# A minibinder against glutamyl-tRNA amidotransferase

A lysine projects from a helix of bacterial glutamyl-tRNA amidotransferase, placing a positive charge right beside a hydrophobic patch. This surface was the site for a 94-residue minibinder. All structures and binding outcomes described here were computed, and none was measured.

Target sequence: MALIDTIKQNQLEARKNQNKERLSIIQVVLSALKNESIAKQKELSDEEVIVVLQRQVKQSNDAMKDFITGKRQDLVDQTIKEIAVLSEFLPAQMSQSDVEKEVQKIIAEFGEVGPNDFGKVMGIAMSKLKGKADGNIVGATVKKSLTK

Starting binder: SLSMLERLRIIAEEAKRLLSPERARQLQKRAREAERELSKPRPDYDQVARILISMIIIIAVAEMKGEADPRGAERVIGKLLDLAPDALAKAPRQ

In silico complex, binder last:
Amino acid sequence: MALIDTIKQNQLEARKNQNKERLSIIQVVLSALKNESIAKQKELSDEEVIVVLQRQVKQSNDAMKDFITGKRQDLVDQTIKEIAVLSEFLPAQMSQSDVEKEVQKIIAEFGEVGPNDFGKVMGIAMSKLKGKADGNIVGATVKKSLTK
Amino acid sequence: SLSMLERLRIIAEEAKRLLSPERARQLQKRAREAERELSKPRPDYDQVARILISMIIIIAVAEMKGEADPRGAERVIGKLLDLAPDALAKAPRQ
Repeated sequence: MALIDTIKQNQLEARKNQNKERLSIIQVVLSALKNESIAKQKELSDEEVIVVLQRQVKQSNDAMKDFITGKRQDLVDQTIKEIAVLSEFLPAQMSQSDVEKEVQKIIAEFGEVGPNDFGKVMGIAMSKLKGKADGNIVGATVKKSLTK
Repeated sequence: SLSMLERLRIIAEEAKRLLSPERARQLQKRAREAERELSKPRPDYDQVARILISMIIIIAVAEMKGEADPRGAERVIGKLLDLAPDALAKAPRQ
């Protein structure tokens, strides 16, 4: 079953169970996916759905820092719930240490590499870790690993 | 008045008792990353804040799925939210 169908099924279940908070969050998710589908003039693949969800999670995480700083506890609480619901539909997100391990694995498979190989290593790393890790963390890790 | 590192260790141990073995492992991995960062001569406090937020989310997901006691989850999340402003205050402004 396609990921978008899973999300739509969760909408129906949230409505049936009268879970207003969950329903509202899923409705926003489906609206964002519809807008993306319209912009691309196609039905979204699972990978494209994951990208949209990750973008929303990143935006919500950034906003949460502002809400914490501004002491807007009401918005912090709401944002936590939104991220938790979004996370149900995402693959497991890698920790920084998991990213470090995977980058070292990639580098070890190619033997001796240096700073001139950044693009090559980065391309492979992003291909393997897309959807599972923050690209900024991956990039910083690759750069660090190659600058001896 | 405990250091941020000591407060984090106490909160992480409380969270472990709240969570399933799988989620406890996830949370402990994030906690160790934050502890490692806080132990550096010049910690990246923006990264610490990001890790604290990720720990909050792990607990919130467990609560939402009925895997963690709601009152315990609220208490531990509250403690992490008390710690997060301290990290954000030390982070470079953007």

That lysine is target K65, and the patch includes target M64, I68, V76, I80, I83 and A84. Binder helices 3 and 4 covered this region, while helix 2 met a polar stretch from target S95 to D98. Each round made one mutation in the parent, the best binder up to that point.

## Round 1: R50S

R50S was expected to raise affinity greatly. On binder helix 3, R50 had held its positive charge close to target K58 and K65. Serine instead hydrogen-bonded to K65, so the gain probably came from trading repulsion for a favorable polar contact. R50S was carried forward.

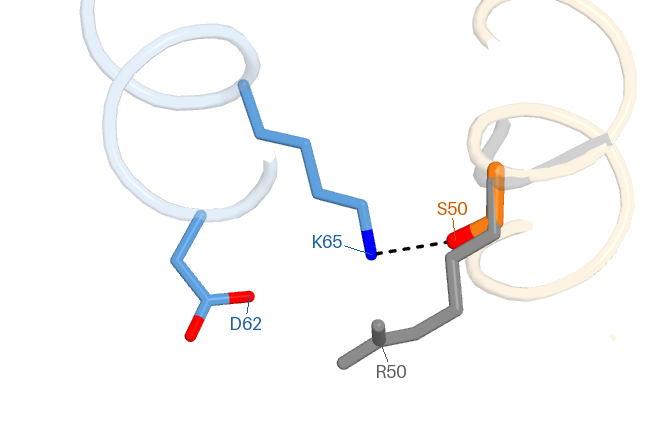
R50S near target D62 and K65, with the old side chain gray, the new one orange and target residues blue. Each close-up shows one of several predicted models, with close polar atoms joined by dashes; the description keeps to bonds found in a majority of the models.

## Round 2: M64F

With M64F, binding was predicted to be poorer. The binder's M64, on helix 3, had lain against target A84, V85 and E88. Phenylalanine kept A84 and reached target K81 but lost the other two, suggesting that a rigid ring followed this surface less well than a flexible chain. The parent kept methionine.

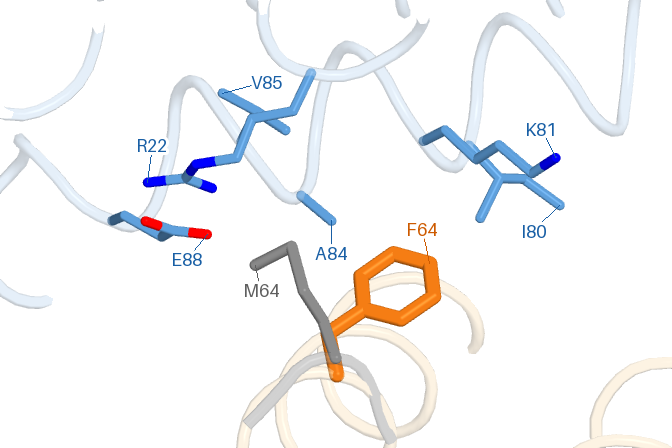
M64F with target K81, A84, V85 and E88.

## Round 3: L81P

The prediction for L81P was that binding went sharply down. L81, on binder helix 4, had packed against target I68 and V76; with proline, the binder could not be placed reliably. Proline lacks both leucine's reach and a backbone NH, so it may have cost packing and helix stability together. Leucine stayed.

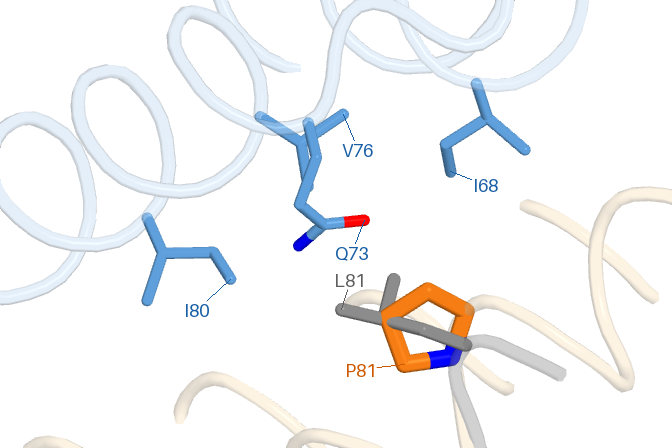
L81P beside target I68, Q73, V76 and I80.

## Round 4: D46V

Given D46V, the binder was expected to bind much less strongly. D46, on binder helix 3, had formed a salt bridge with target K65, and the mutant yielded no trustworthy model of the complex. Valine presumably deprived the lysine of a polar partner. The mutation was dropped.

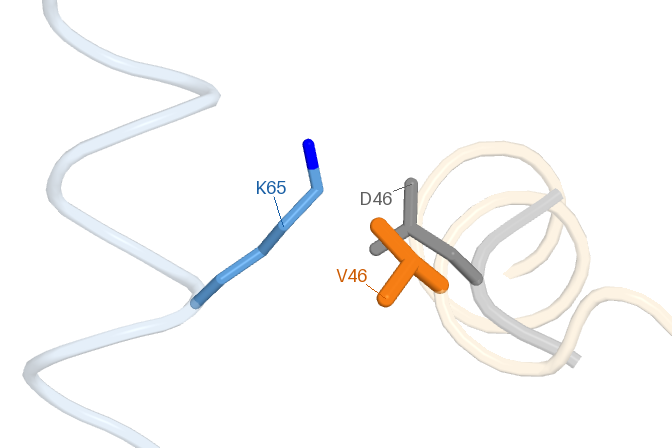
D46V opposite target K65.

## Round 5: R30F

In predicted binding, R30F put the binder on par with the parent. From binder helix 2, either side chain rested on target S95, a contact that apparently needed no charge. Binder E33 gained packing against target S95 and Q96 without clear benefit, and arginine was retained.

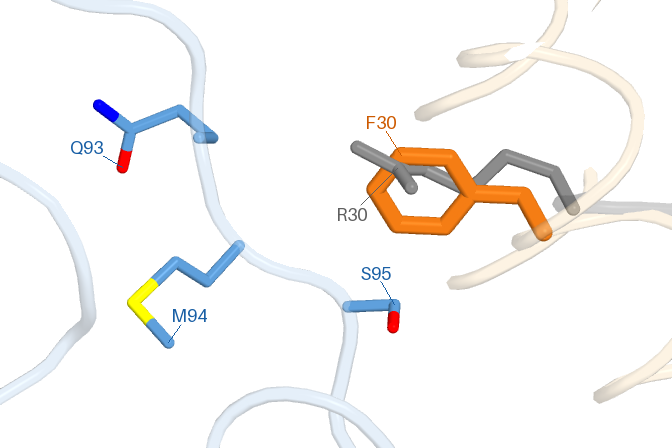
R30F alongside target Q93, M94 and S95.

## Round 6: I51R

The binder bearing I51R was modelled to hold the target about as well as the parent. I51, on binder helix 3, had made no consistent contact, whereas arginine hydrogen-bonded to target Q96. Binder K29 also gained packing on target D98, and binder R30 a bond to the backbone of target Q93. However, binder Q47 lost its bond to Q96, perhaps offsetting these gains. I51R was not kept.

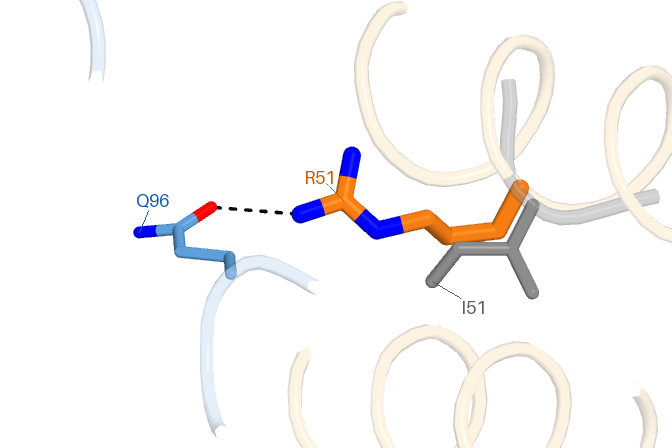
I51R next to target Q96.

## Round 7: Q47N

Q47N was expected to leave affinity essentially intact. Q47, on binder helix 3, had hydrogen-bonded to target Q96, which the shorter asparagine only grazed. That bond seemed to contribute little, as is common where water can substitute. The parent was unchanged.

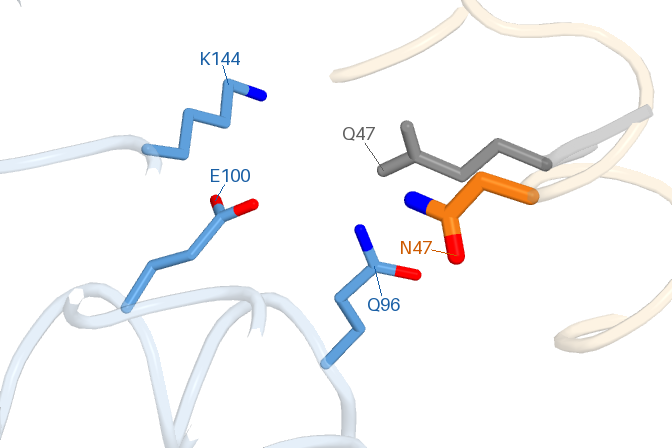
Q47N with target Q96, E100 and K144.

## Round 8: M64W

With M64W, predicted binding was far poorer. The binder's methionine had packed against target A84, V85 and E88, while tryptophan made only glancing contact with target R22 and E88. As with phenylalanine, a bulky ring appeared unable to settle against this part of the target. Methionine stayed.

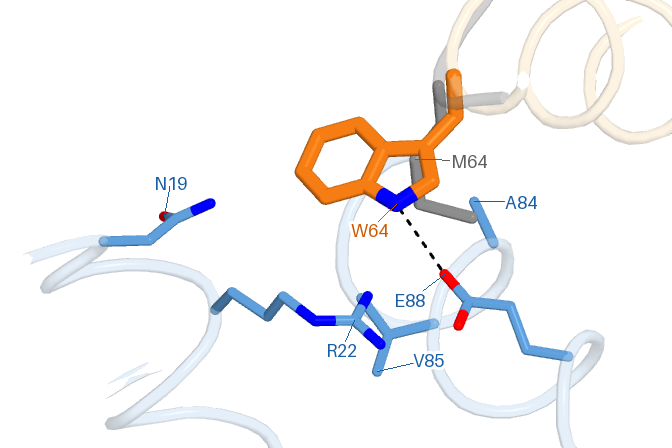
M64W among target R22, A84, V85 and E88.

## Round 9: E33K

For E33K, the computed call was a steep fall in binding. E33, on binder helix 2, had hydrogen-bonded to target S95 and S97, including the S97 backbone. Lysine found no lasting contact, and binder Q47 lost its bond to target Q96. A target helix begins here, and such exposed backbone NH groups generally favor an acceptor, which probably explains why lysine fared badly. It was discarded.

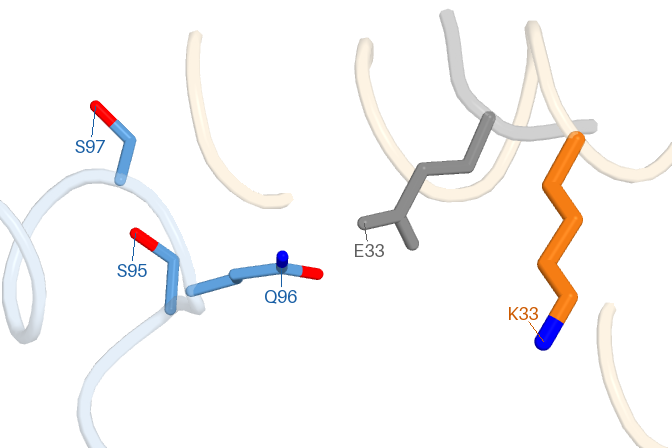
E33K facing target S95, Q96 and S97.

## Round 10: E33D

Carrying E33D, the binder was predicted to bind more strongly. Aspartate gave up glutamate's bond to target S95 but kept those to S97, packed against Q96 and bonded to its backbone. Binder R30 also gained a bond to the backbone of target Q93, and binder R36 a salt bridge with target E100. The shorter acid may have capped the target helix more snugly. E33D joined R50S in the parent.

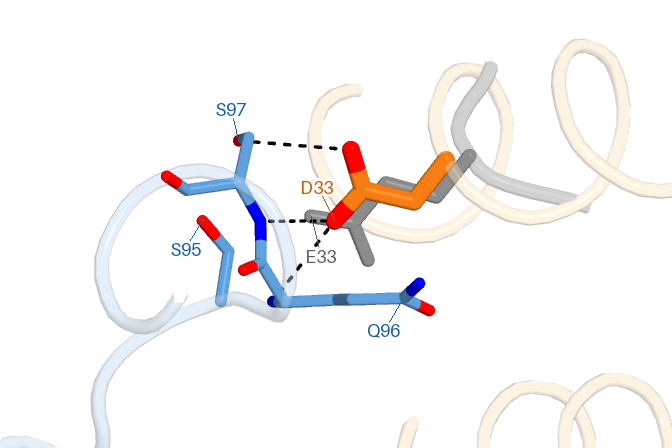
E33D facing target S95, Q96 and S97.

## Round 11: D46N

D46N left the binder level with the parent in predicted binding. The salt bridge to target K65 became a hydrogen bond. Set beside the valine result, this suggested that the lysine needed a polar partner, though not necessarily a charged one. Aspartate was retained.

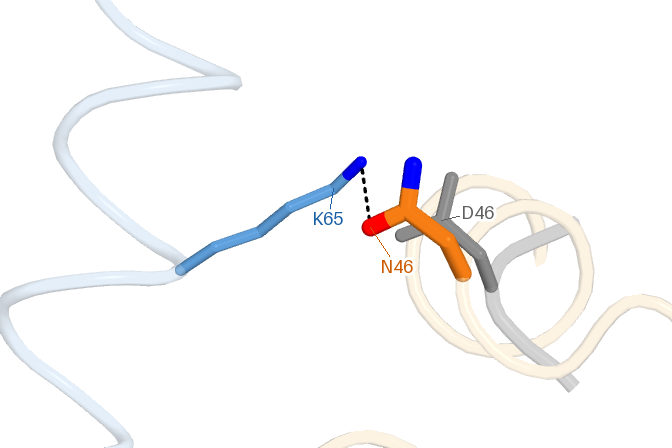
D46N opposite target K65.

## Round 12: P85G

The binder bearing P85G was predicted to stick better than the parent. P85, on binder helix 4, had packed against target I68, which glycine scarcely reached, so the contacts did not explain the gain. Removing proline may have eased strain in the helix. P85G was carried forward.

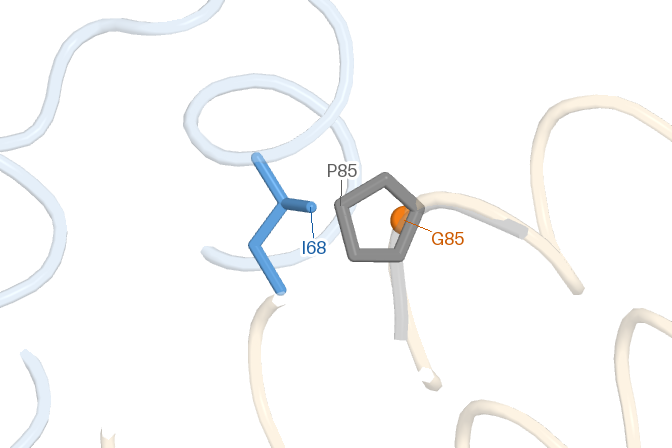
P85G beside target I68.

## Round 13: D46E

D46E was expected to leave affinity about where it was. Glutamate preserved the salt bridge with target K65 and added packing against it. The position seemed tolerant of extra length provided a polar group met the lysine. The parent kept aspartate.

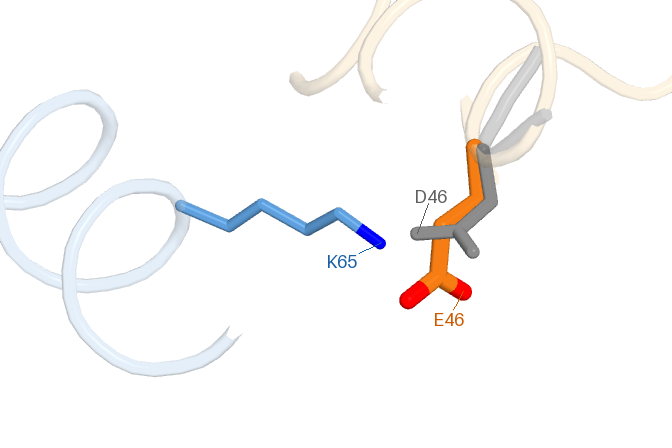
D46E opposite target K65.

## Round 14: I53M

With I53M, computed binding was comparable. I53, on binder helix 3, had sat against target M64 and I68. Methionine kept both and extended to target N61 and K65, while binder L81 picked up target I80. Isoleucine perhaps already covered the hydrophobic surface that mattered, and it stayed.

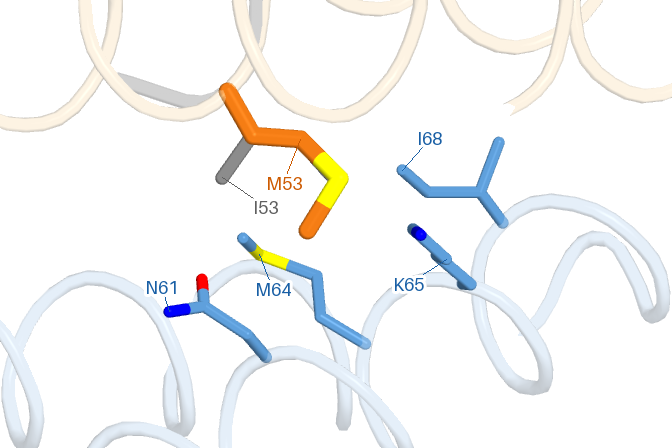
I53M against target N61, M64, K65 and I68.

## Round 15: I57V

The prediction for I57V was that binding stayed flat. I57, on binder helix 3, had touched target I80 and I83; valine, one carbon smaller, held only I83. Binder I56 also covered I80, which may have cushioned the loss. I57V was not adopted.

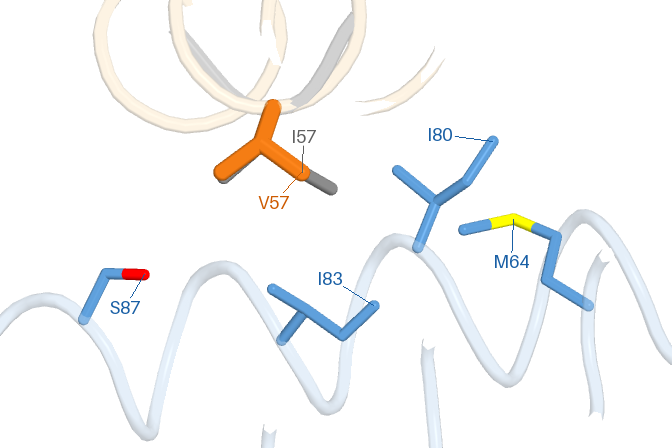
I57V near target M64, I80, I83 and S87.

## Round 16: I51K

Given I51K, the binder was expected to bind about as strongly. In this parent, isoleucine just brushed target Q96, and lysine formed a hydrogen bond to it. As with arginine, a bond from this apparently peripheral position seemed worth little. Isoleucine remained.

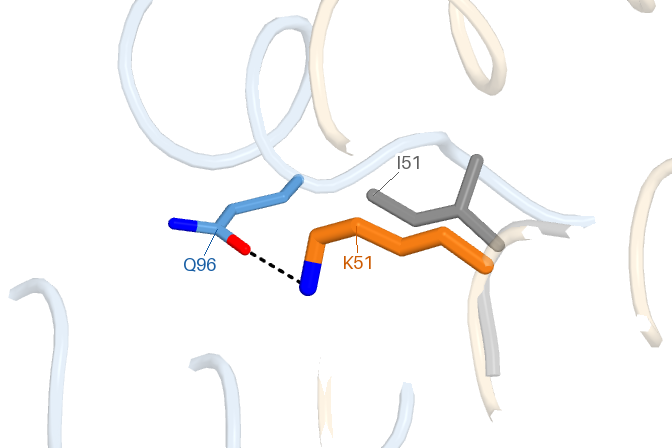
I51K next to target Q96.

## Round 17: I56V

In modelled binding, I56V was on par with the parent. Both side chains packed from binder helix 3 onto target I80, and binder L81 gained contact with that residue too. A smaller aliphatic group appeared sufficient, but the parent was unchanged.

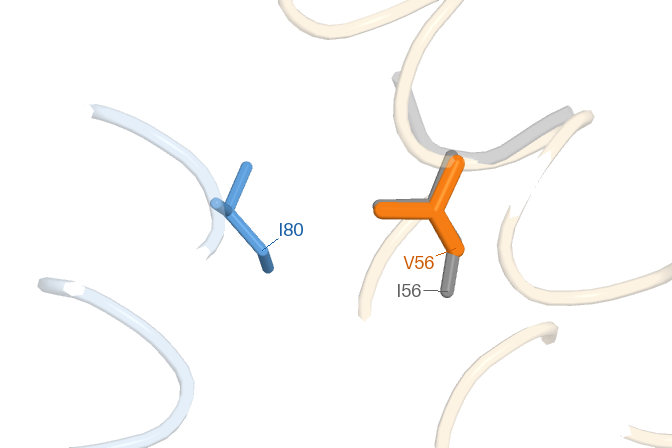
I56V against target I80.

## The best design and what the target wants

The best design combined R50S, E33D and P85G. Its predicted binding was far better than that of the start, and its interface was modelled with confidence.

Final binder: SLSMLERLRIIAEEAKRLLSPERARQLQKRARDAERELSKPRPDYDQVASILISMIIIIAVAEMKGEADPRGAERVIGKLLDLAGDALAKAPRQ

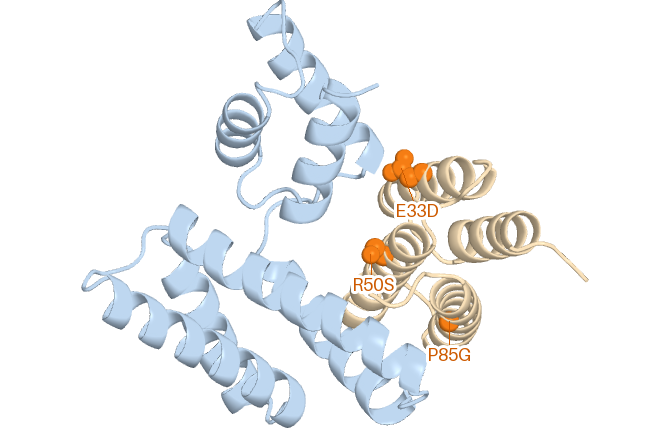
The final complex, with the target pale blue, the binder pale orange and the changes R50S, E33D and P85G as orange spheres.

The predictions favor aliphatic side chains over the target's hydrophobic patch, supplied by binder I53, I56, I57, V61, M64, L81 and L88. Modest size changes were tolerated at 53, 56 and 57, while flexible methionine outperformed both aromatics tried at 64. Proline is best avoided in binder helix 4, where leucine did better at 81 and glycine at 85.

Around target K65, they favor polar partners: serine rather than arginine at binder position 50, and aspartate, glutamate or asparagine rather than valine at 46. Where the target helix begins at Q96 and S97, they favor an acid at binder position 33, preferably aspartate, and strongly disfavor lysine. Binder K29 and R36 flanked that contact with salt bridges to target D98 and E100, although neither was varied, while the mutations at binder positions 30, 47 and 51 made little predicted difference.